Student: The target is the bifunctional protein PyrR from Endomicrobiia, possibly just one domain: MSDIILDSKSFQSAVSKISREISDNNKNIREVAIIGIQNKGVFLAKRILAEIAKLAGIGRSLIPFGTLDITLYRDDLDDLGSKIPVIKDTVIPFDTSRKNIILIDDVLYTGRTVRAALDVLMDFGRPKSIQLAVLIDRGFRELPIEAKYIGIRYQSEELIKVECKETDGVDRVTFIK

The starting minibinder has 75 residues: SLRAETDAVVRLARENPDSEAVLERLRALLFPLQREVEAGRLDDEEADEIRDLIDRHIEATTREIKRVLRERAAQ

Computed backbone of the complex, before any changes:
């Protein structure tokens, strides 16, 4: 049995904490846009969007939302390498210029995923700022990159797995042996 | 209208659950949706409904395409 870092209740609490902090630090909600890094970051981003909109008393659609796919830089490539075709899944249907972008991923590790995401985002426009939110900061940075919003800090050399209801039927974070 | 166009593309997605061409049409709907929202021509509830409908079908179609590709690779 895998050791549990976040169960369903604490997972939701972490998402709510991140959402409240974003709302508190971005008083002009009309300047906010949300981008999730595929795949788990997108699921988290949708939940955070819904909570921020609720806190602001507005419809979700008033906050621009996009998805970002950085598959070439991911650590979780298929066991057989890249023989299976990969669908590019970047959709940013709004002007990023002069927005305060909330970039959302599930895990912050070396920083390499975030660095790649930042590189792609600079091709879409010139945002006013990019603020990083992650469910878990597991430490072990290789780049000078930090998140502004962190669900939980949990430094471990063991592999971790983030599970979301959307793909796994349960919200939780566990160690993998 | 955007609602009518969305409904038409959603029907194509239901009929063609693993079509990349339909996936691209679903994604393309997000651009006019954003423009209508920014222009104030859709109320919040209608915009949310259209967004949710498009997102659900993008997710379902993407999942089905990936499933089919993995199944073919395993043969």
């Amino acid at each position: 049995m895998s050791d549990i870092i976040l169960d369903s209740k604490s997972f939701q609490s972490a998402v709510s904490k991140i959402s409240r902090e974003i709302s508190d630090n971005n008083k002009n909600i009309r300047e906010v846009a949300i981008i999730g890094i595929q795949n788990k970051g997108v699921f988290l981003a949708k939940r955070i969007l819904a909570e921020i909109a609720k806190l602001a008393g507005i419809g979700r659609s008033l906050i621009p939302f996009g998805t970002l796919d950085i598959t070439l830089y991911r650590d979780d490539l298929d066991d057989l390498g890249s023989k299976i075709p990969v669908i590019k899944d970047t959709v940013i249907p709004f002007d990023t210029s002069r927005k305060n972008i909330i970039l959302i991923d599930d895990v912050l590790y070396t920083g390499r995923t975030v660095r790649a995401a930042l590189d792609v985002l600079m091709d879409f426009g010139r945002p006013k700022s990019i603020q990083l939110a992650v469910l878990i900061d597991r430490g072990f940075r290789e780049l000078p990159i930090e998140a502004k919003y962190i669900g939980i800090r949990y430094q471990s050399e063991e592999l971790i797995k983030v599970e979301c209801k959307e793909t796994d039927g349960v919200d939780r974070v566990t160690f993998i042996k | 209208s955007l609602r009518a166009e969305t409904d038409a593309v959603v029907r194509l997605a239901r009929e063609n659950p693993d079509s990349e061409a339909v996936l691209e049409r679903l994604r393309a709907l997000l651009f006019p949706l954003q423009r209508e929202v920014e222009a104030g021509r859709l109320d919040d509830e209608e915009a949310d409904e259209i967004r949710d409908l498009i997102d659900r079908h993008i997710e379902a179609t993407t999942r089905e395409i990936k499933r089919v590709l993995r199944e073919r690779a395993a043969q």

Where do they meet?

Tutor: All structures and outcomes here are computed predictions, untested by experiment. Binder helix 2 lies against target Pro64, Val91, Pro93 and Phe94. Helix 3 runs from target Gly59, Arg60 and Ser61 to a loop bearing Ile84, Pro85 and Ile87. Each round edits the best design so far, the parent sequence.

Student: Are D55A, K66H and L69T deleterious to binding?

Tutor: Yes, severely, the prediction says, with no reliable pose. In the parent, binder Lys66 rests on target Ile87 and Leu69 on Pro85, while Asp55 grazes Lys46. Shorter side chains may cover that hydrophobic loop poorly, but no swap is isolated.

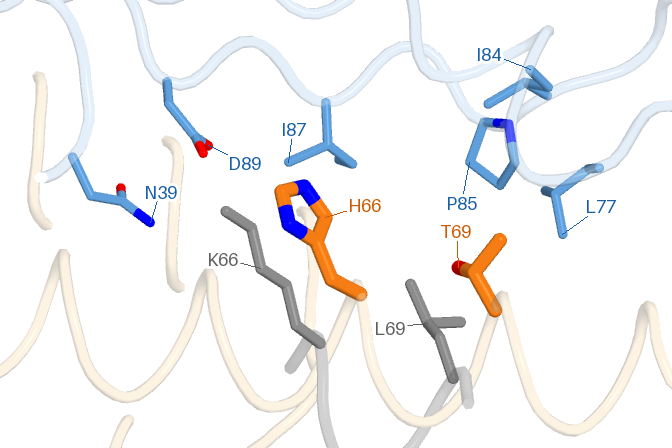
K66H and L69T, old side chains gray and new orange, with target residues including Ile84, Pro85 and Ile87 in blue. Here and below, any dashes link polar atoms that lie close in one sampled model; some don't hold up in repeat predictions, and the text doesn't count them.

Student: Do E15A, S19D and E20L strengthen or weaken the complex?

Tutor: They greatly weaken the modelled complex, leaving its arrangement uncertain. These positions, from binder helix 1 to the start of helix 2, have no steady target partners, so contacts don't explain it.

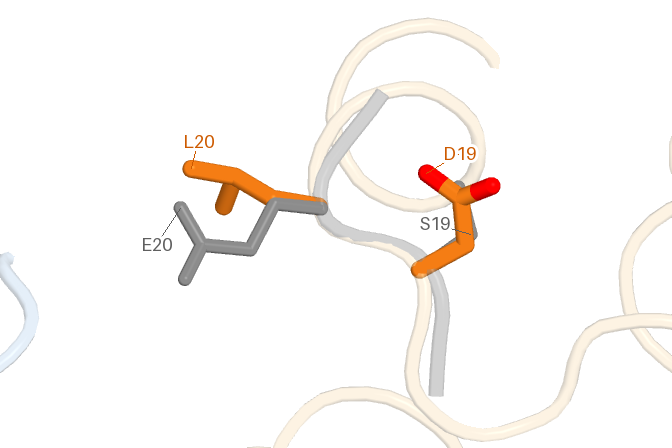
E20L and S19D, with no target residue close enough to draw.

Student: Is binding impaired by L23A, D52L and E59L?

Tutor: Yes, predicted binding is badly impaired, with no dependable placement. Leucine cannot keep binder Asp52's salt bridge to target Arg60, which may contribute. Binder Leu23 only brushes target Ile87, and Glu59 has no steady partner in this parent.

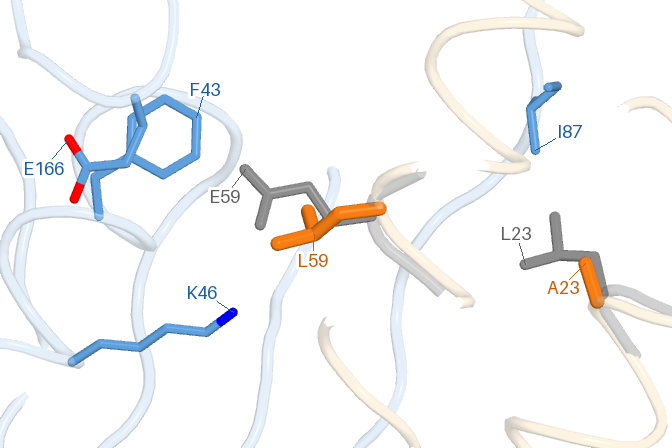
E59L and L23A, overlaid on the parent's pose, near target Phe43, Lys46 and Ile87.

Student: Is Q34I deleterious?

Tutor: Yes, strongly, in the prediction. Gln34 on binder helix 2 nestles against target Pro64, Pro93 and Phe94; with isoleucine, no convincing pose emerges. Although the patch is hydrophobic, a side chain branching near the backbone may fit worse than flexible glutamine.

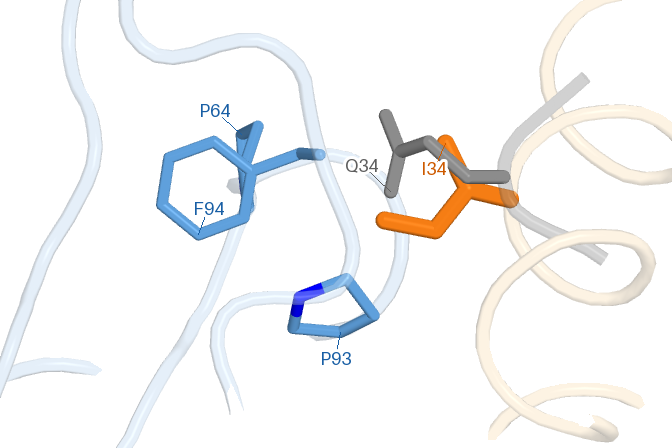
Q34I beside target Pro64, Pro93 and Phe94.

Student: Do T6V, D44S and D48K strengthen or weaken the complex?

Tutor: They are predicted to weaken it sharply, leaving the pose unresolved. Binder Asp48 forms a salt bridge with target Arg60 and hydrogen bonds with Ser61, so lysine probably brings repulsion. Binder Asp44's hydrogen bond to the target's Gly59 backbone is also at risk, while Thr6 has no steady contact.

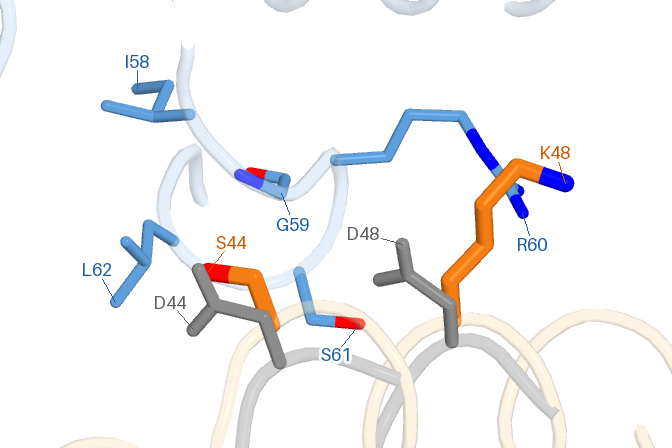
D48K and D44S, overlaid on the parent's pose, near target Gly59, Arg60 and Ser61.

Student: Is binding impaired by A47E, D48L and D52E?

Tutor: Yes, computed binding suffers heavily, and placement is unclear. All three binder positions engage target Arg60 or Ser61. Leucine cannot reproduce Asp48's side-chain bonds, a plausible cause, though the glutamates may matter too.

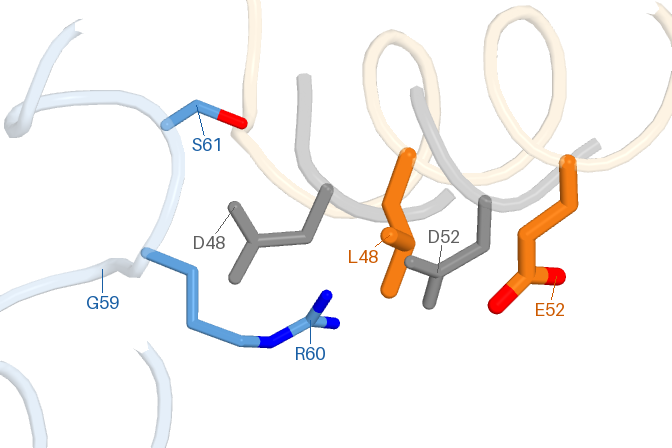
D48L and D52E, overlaid on the parent's pose, near target Gly59, Arg60 and Ser61.

Student: Is R51L deleterious?

Tutor: Yes, it is predicted to be. Arg51 on binder helix 3 skims target Ser61 and Phe65, whereas leucine settles against Arg60 and Ser61. Meanwhile binder Asp44 loses target Gly59, and Asp48 stops packing against Arg60, suggesting that the new contact disturbs its neighbours.

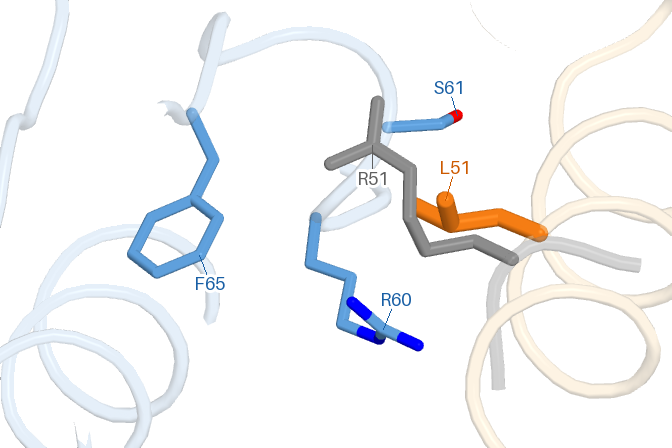
R51L beside target Arg60, Ser61 and Phe65.

Student: Do E38R, D48W and I65M strengthen or weaken the complex?

Tutor: They weaken it greatly in the prediction, with no trustworthy pose. Bulky, uncharged tryptophan probably cannot replace binder Asp48 at target Arg60 and Ser61. Replacing binder Ile65, against target Ile87, or Glu38, which grazes Phe94, could also contribute.

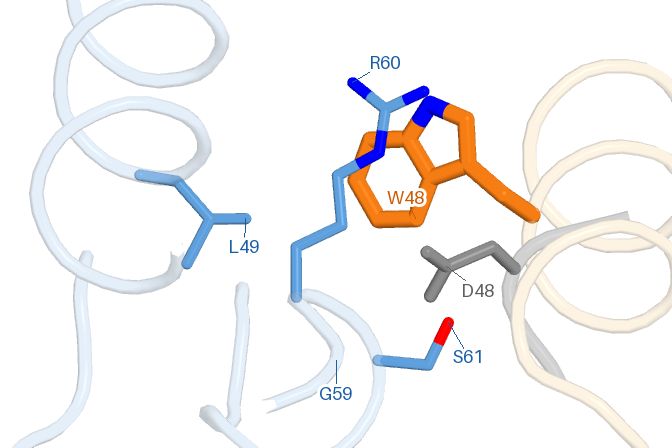
D48W near target Gly59, Arg60 and Ser61.

Student: Is binding impaired by L33F?

Tutor: Not at all; predicted binding is enhanced. Leu33 on binder helix 2 makes no lasting contact, but phenylalanine lies against target Ser61, presumably because its ring spans the gap. L33F joins the parent sequence.

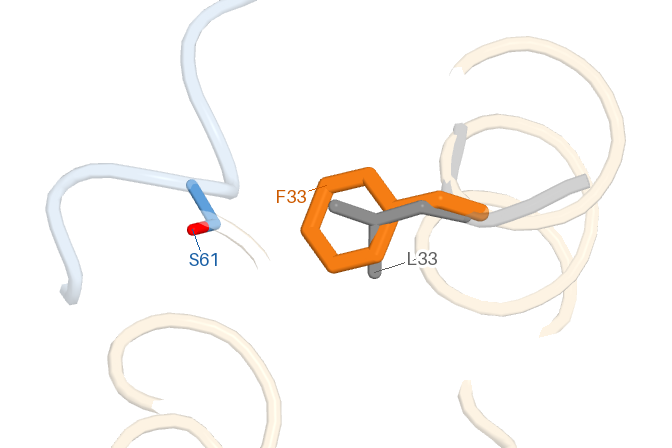
L33F beside target Ser61.

Student: Are D48R, R51Y and T62I deleterious?

Tutor: Yes, expected binding falls steeply, and the pose is uncertain. Arginine replacing binder Asp48 probably repels target Arg60. In this parent, binder Arg51 touches target Phe65 and bonds to its backbone, and Thr62 skims Asp89; their swaps cannot be judged separately.

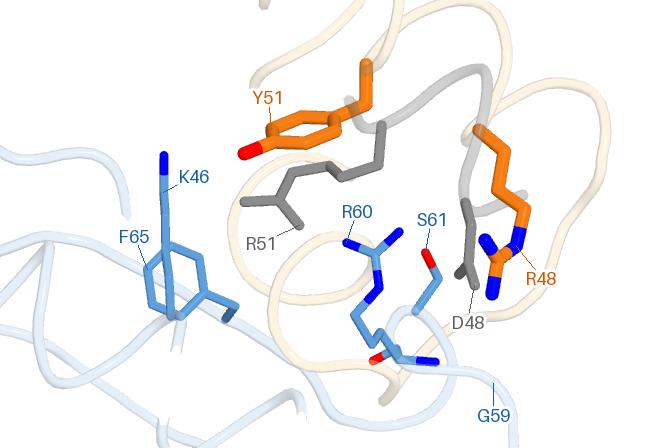
D48R and R51Y, overlaid on the parent's pose, near target Arg60, Ser61 and Phe65.

Student: Do L30S, F33L and D44G strengthen or weaken the complex?

Tutor: They weaken the computed complex. Binder Ser30 still meets target Pro93, but Leu33 loses Ser61, Gly44 loses Gly59, and Arg51 stops resting on Phe65. The smaller side chains seem to thin the interface.

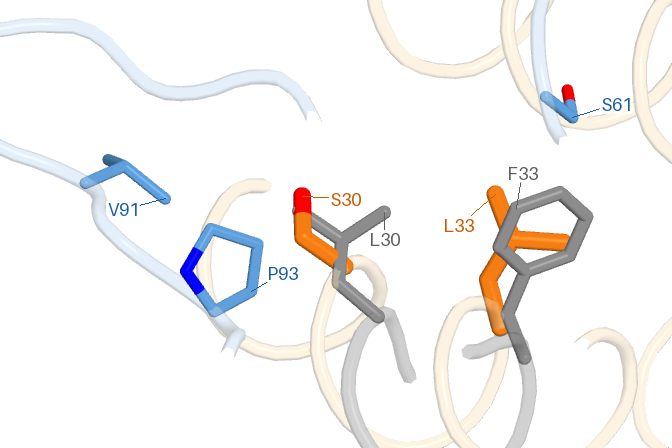
L30S and F33L near target Ser61, Val91 and Pro93.

Student: Is binding impaired by D52E?

Tutor: Yes, modelled binding is impaired. Glutamate keeps binder Asp52's charge but loses its salt bridge to target Arg60, suggesting that length matters too. Farther along helix 3, Lys66 and Leu69 lose their packing against target Ile87 and Pro85.

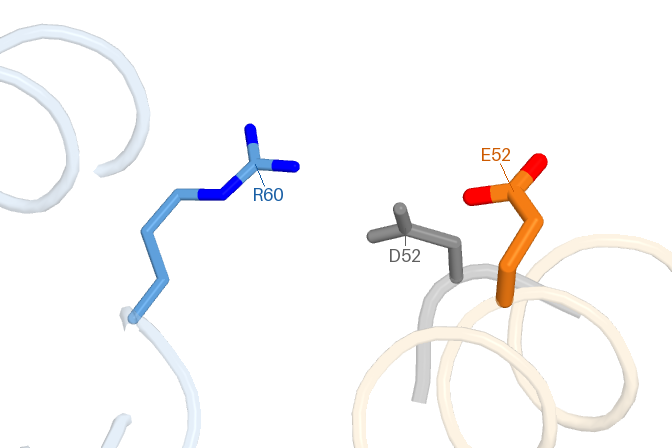
D52E near target Arg60.

Student: Are R27Y, D44A and E59D deleterious?

Tutor: Yes, by prediction. Binder Tyr27 keeps target Val91 but loses arginine's salt bridge to Asp89 and hydrogen bond to the Lys88 backbone. Binder Ala44 loses the bond to target Gly59, while Asp59 preserves this parent's bridge to Lys46. The missing polar bonds are plausible causes.

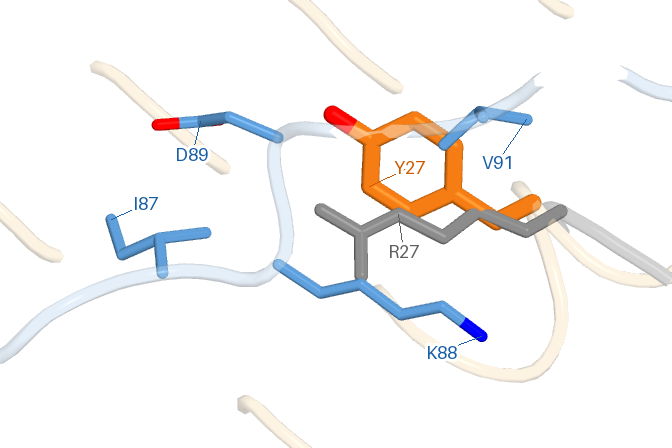
R27Y near target Lys88, Asp89 and Val91.

Student: Do R51V, E59D and I65M strengthen or weaken the complex?

Tutor: The predicted complex is much weaker, its arrangement doubtful. Binder Val51 may fall short of target Phe65, and Met65 may fit Ile87 poorly. Binder Asp59 reaches target Lys46 in the previous round, so it seems less suspect.

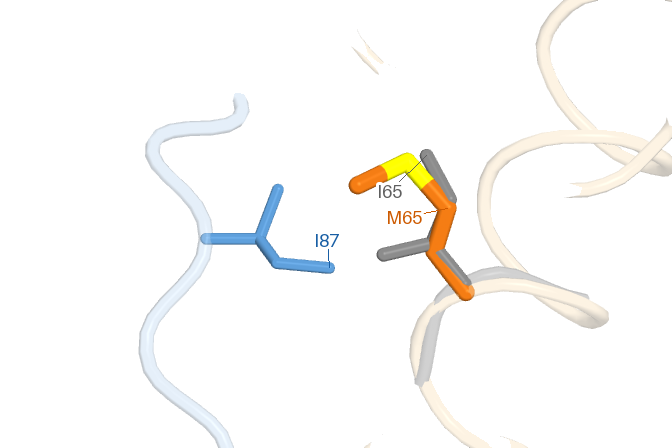
I65M, overlaid on the parent's pose, beside target Ile87.

Student: Is binding impaired by V37S, I65L and R70Y?

Tutor: Yes, computed binding is severely impaired. Binder Leu65 keeps target Ile87 and Tyr70 gains Ile84, but Ser37 loses Leu62. Binder Phe33 also loses target Ser61, Gln34 trades Phe94 for Pro64, and Asp44 loses its Gly59 bond. Removing hydrophobic valine may loosen that end.

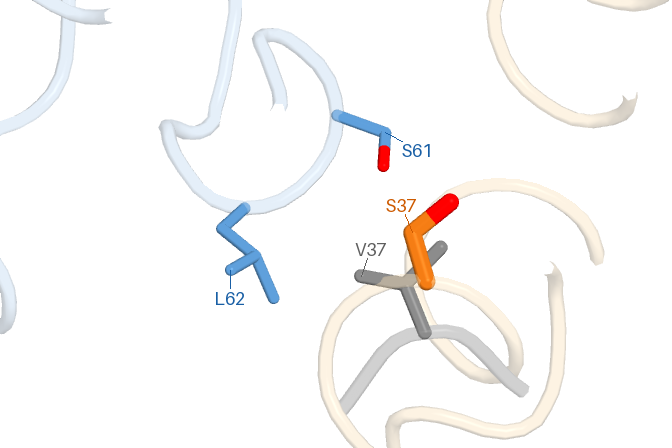
V37S near target Ser61 and Leu62.

Student: Are D18A, R27Q and R56Y deleterious?

Tutor: No, they are predicted to be advantageous. Binder Gln27 keeps the target's Lys88 backbone bond and Val91 contact, giving up the Asp89 salt bridge. Binder positions 18, in a loop, and 56, on helix 3, have no steady partners before or after, so contacts don't explain the gain. All three join the parent sequence.

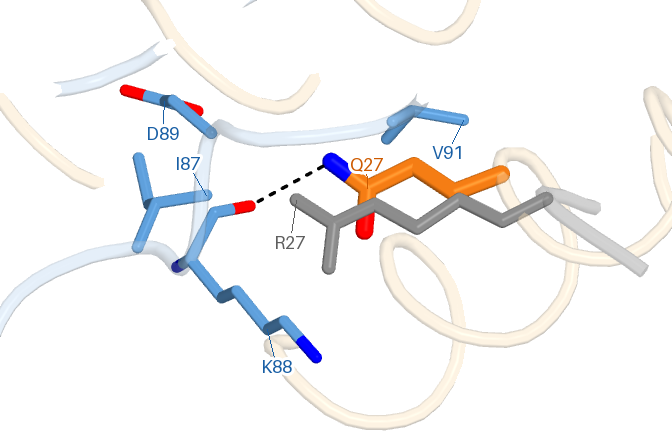
R27Q near target Lys88, Asp89 and Val91.

Student: Do E24R, R51Y and L69M strengthen or weaken the complex?

Tutor: They strengthen the modelled complex. Binder Met69 rests on target Pro85, where this parent's leucine only grazes Ile84, and binder Glu59 gains a salt bridge to target Lys46. Either may help. Binder Arg24 brushes target Ile87 and Asp89, while Tyr51 touches Phe65 more lightly than arginine does. All three are kept.

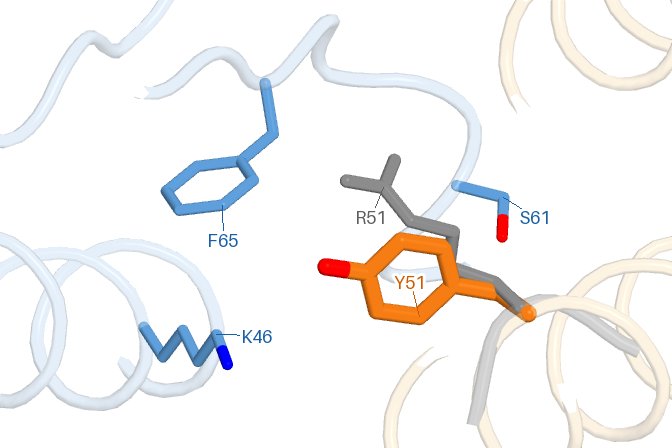
R51Y near target Lys46, Ser61 and Phe65.

Student: Which design is best overall?

Tutor: The one carrying D18A, E24R, R27Q, L33F, R51Y, R56Y and L69M, with a confidently modelled interface and far better predicted binding than the start: SLRAETDAVVRLARENPASEAVLRRLQALLFPFQREVEAGRLDDEEADEIYDLIDYHIEATTREIKRVMRERAAQ

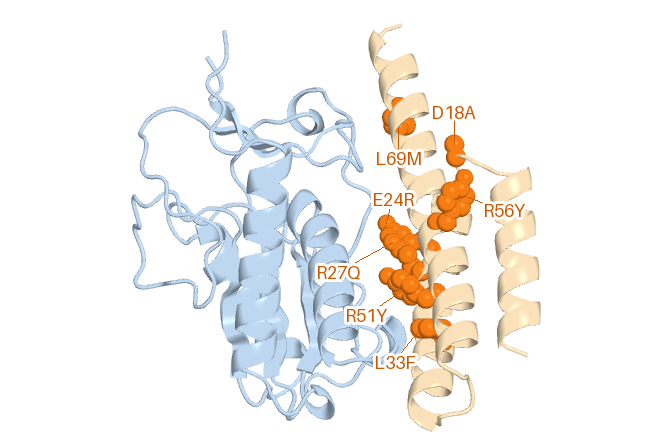
The final complex, target pale blue and binder pale orange, with side chains that differ from the start as orange spheres.

Student: What does this target want from a binder?

Tutor: The predictions favor acids along binder helix 3: Asp44 at the target's Gly59 backbone, Asp48 at Arg60 and Ser61, Asp52 at Arg60, and Asp55 and Glu59 at Lys46. Beyond them, hydrophobic binder Ile65 and Met69 cover target Ile87 and Pro85. On binder helix 2, they favor Gln27, Leu30, Phe31 and Gln34 along target Val91 to Phe94, with Phe33 and Val37 against Ser61.

They argue against isoleucine at binder position 34, leucine at 51 and even glutamate at 52, each tested alone. Replacing Asp48 or shrinking Asp44 or Val37 also looks unwise, though that evidence comes only from combined swaps.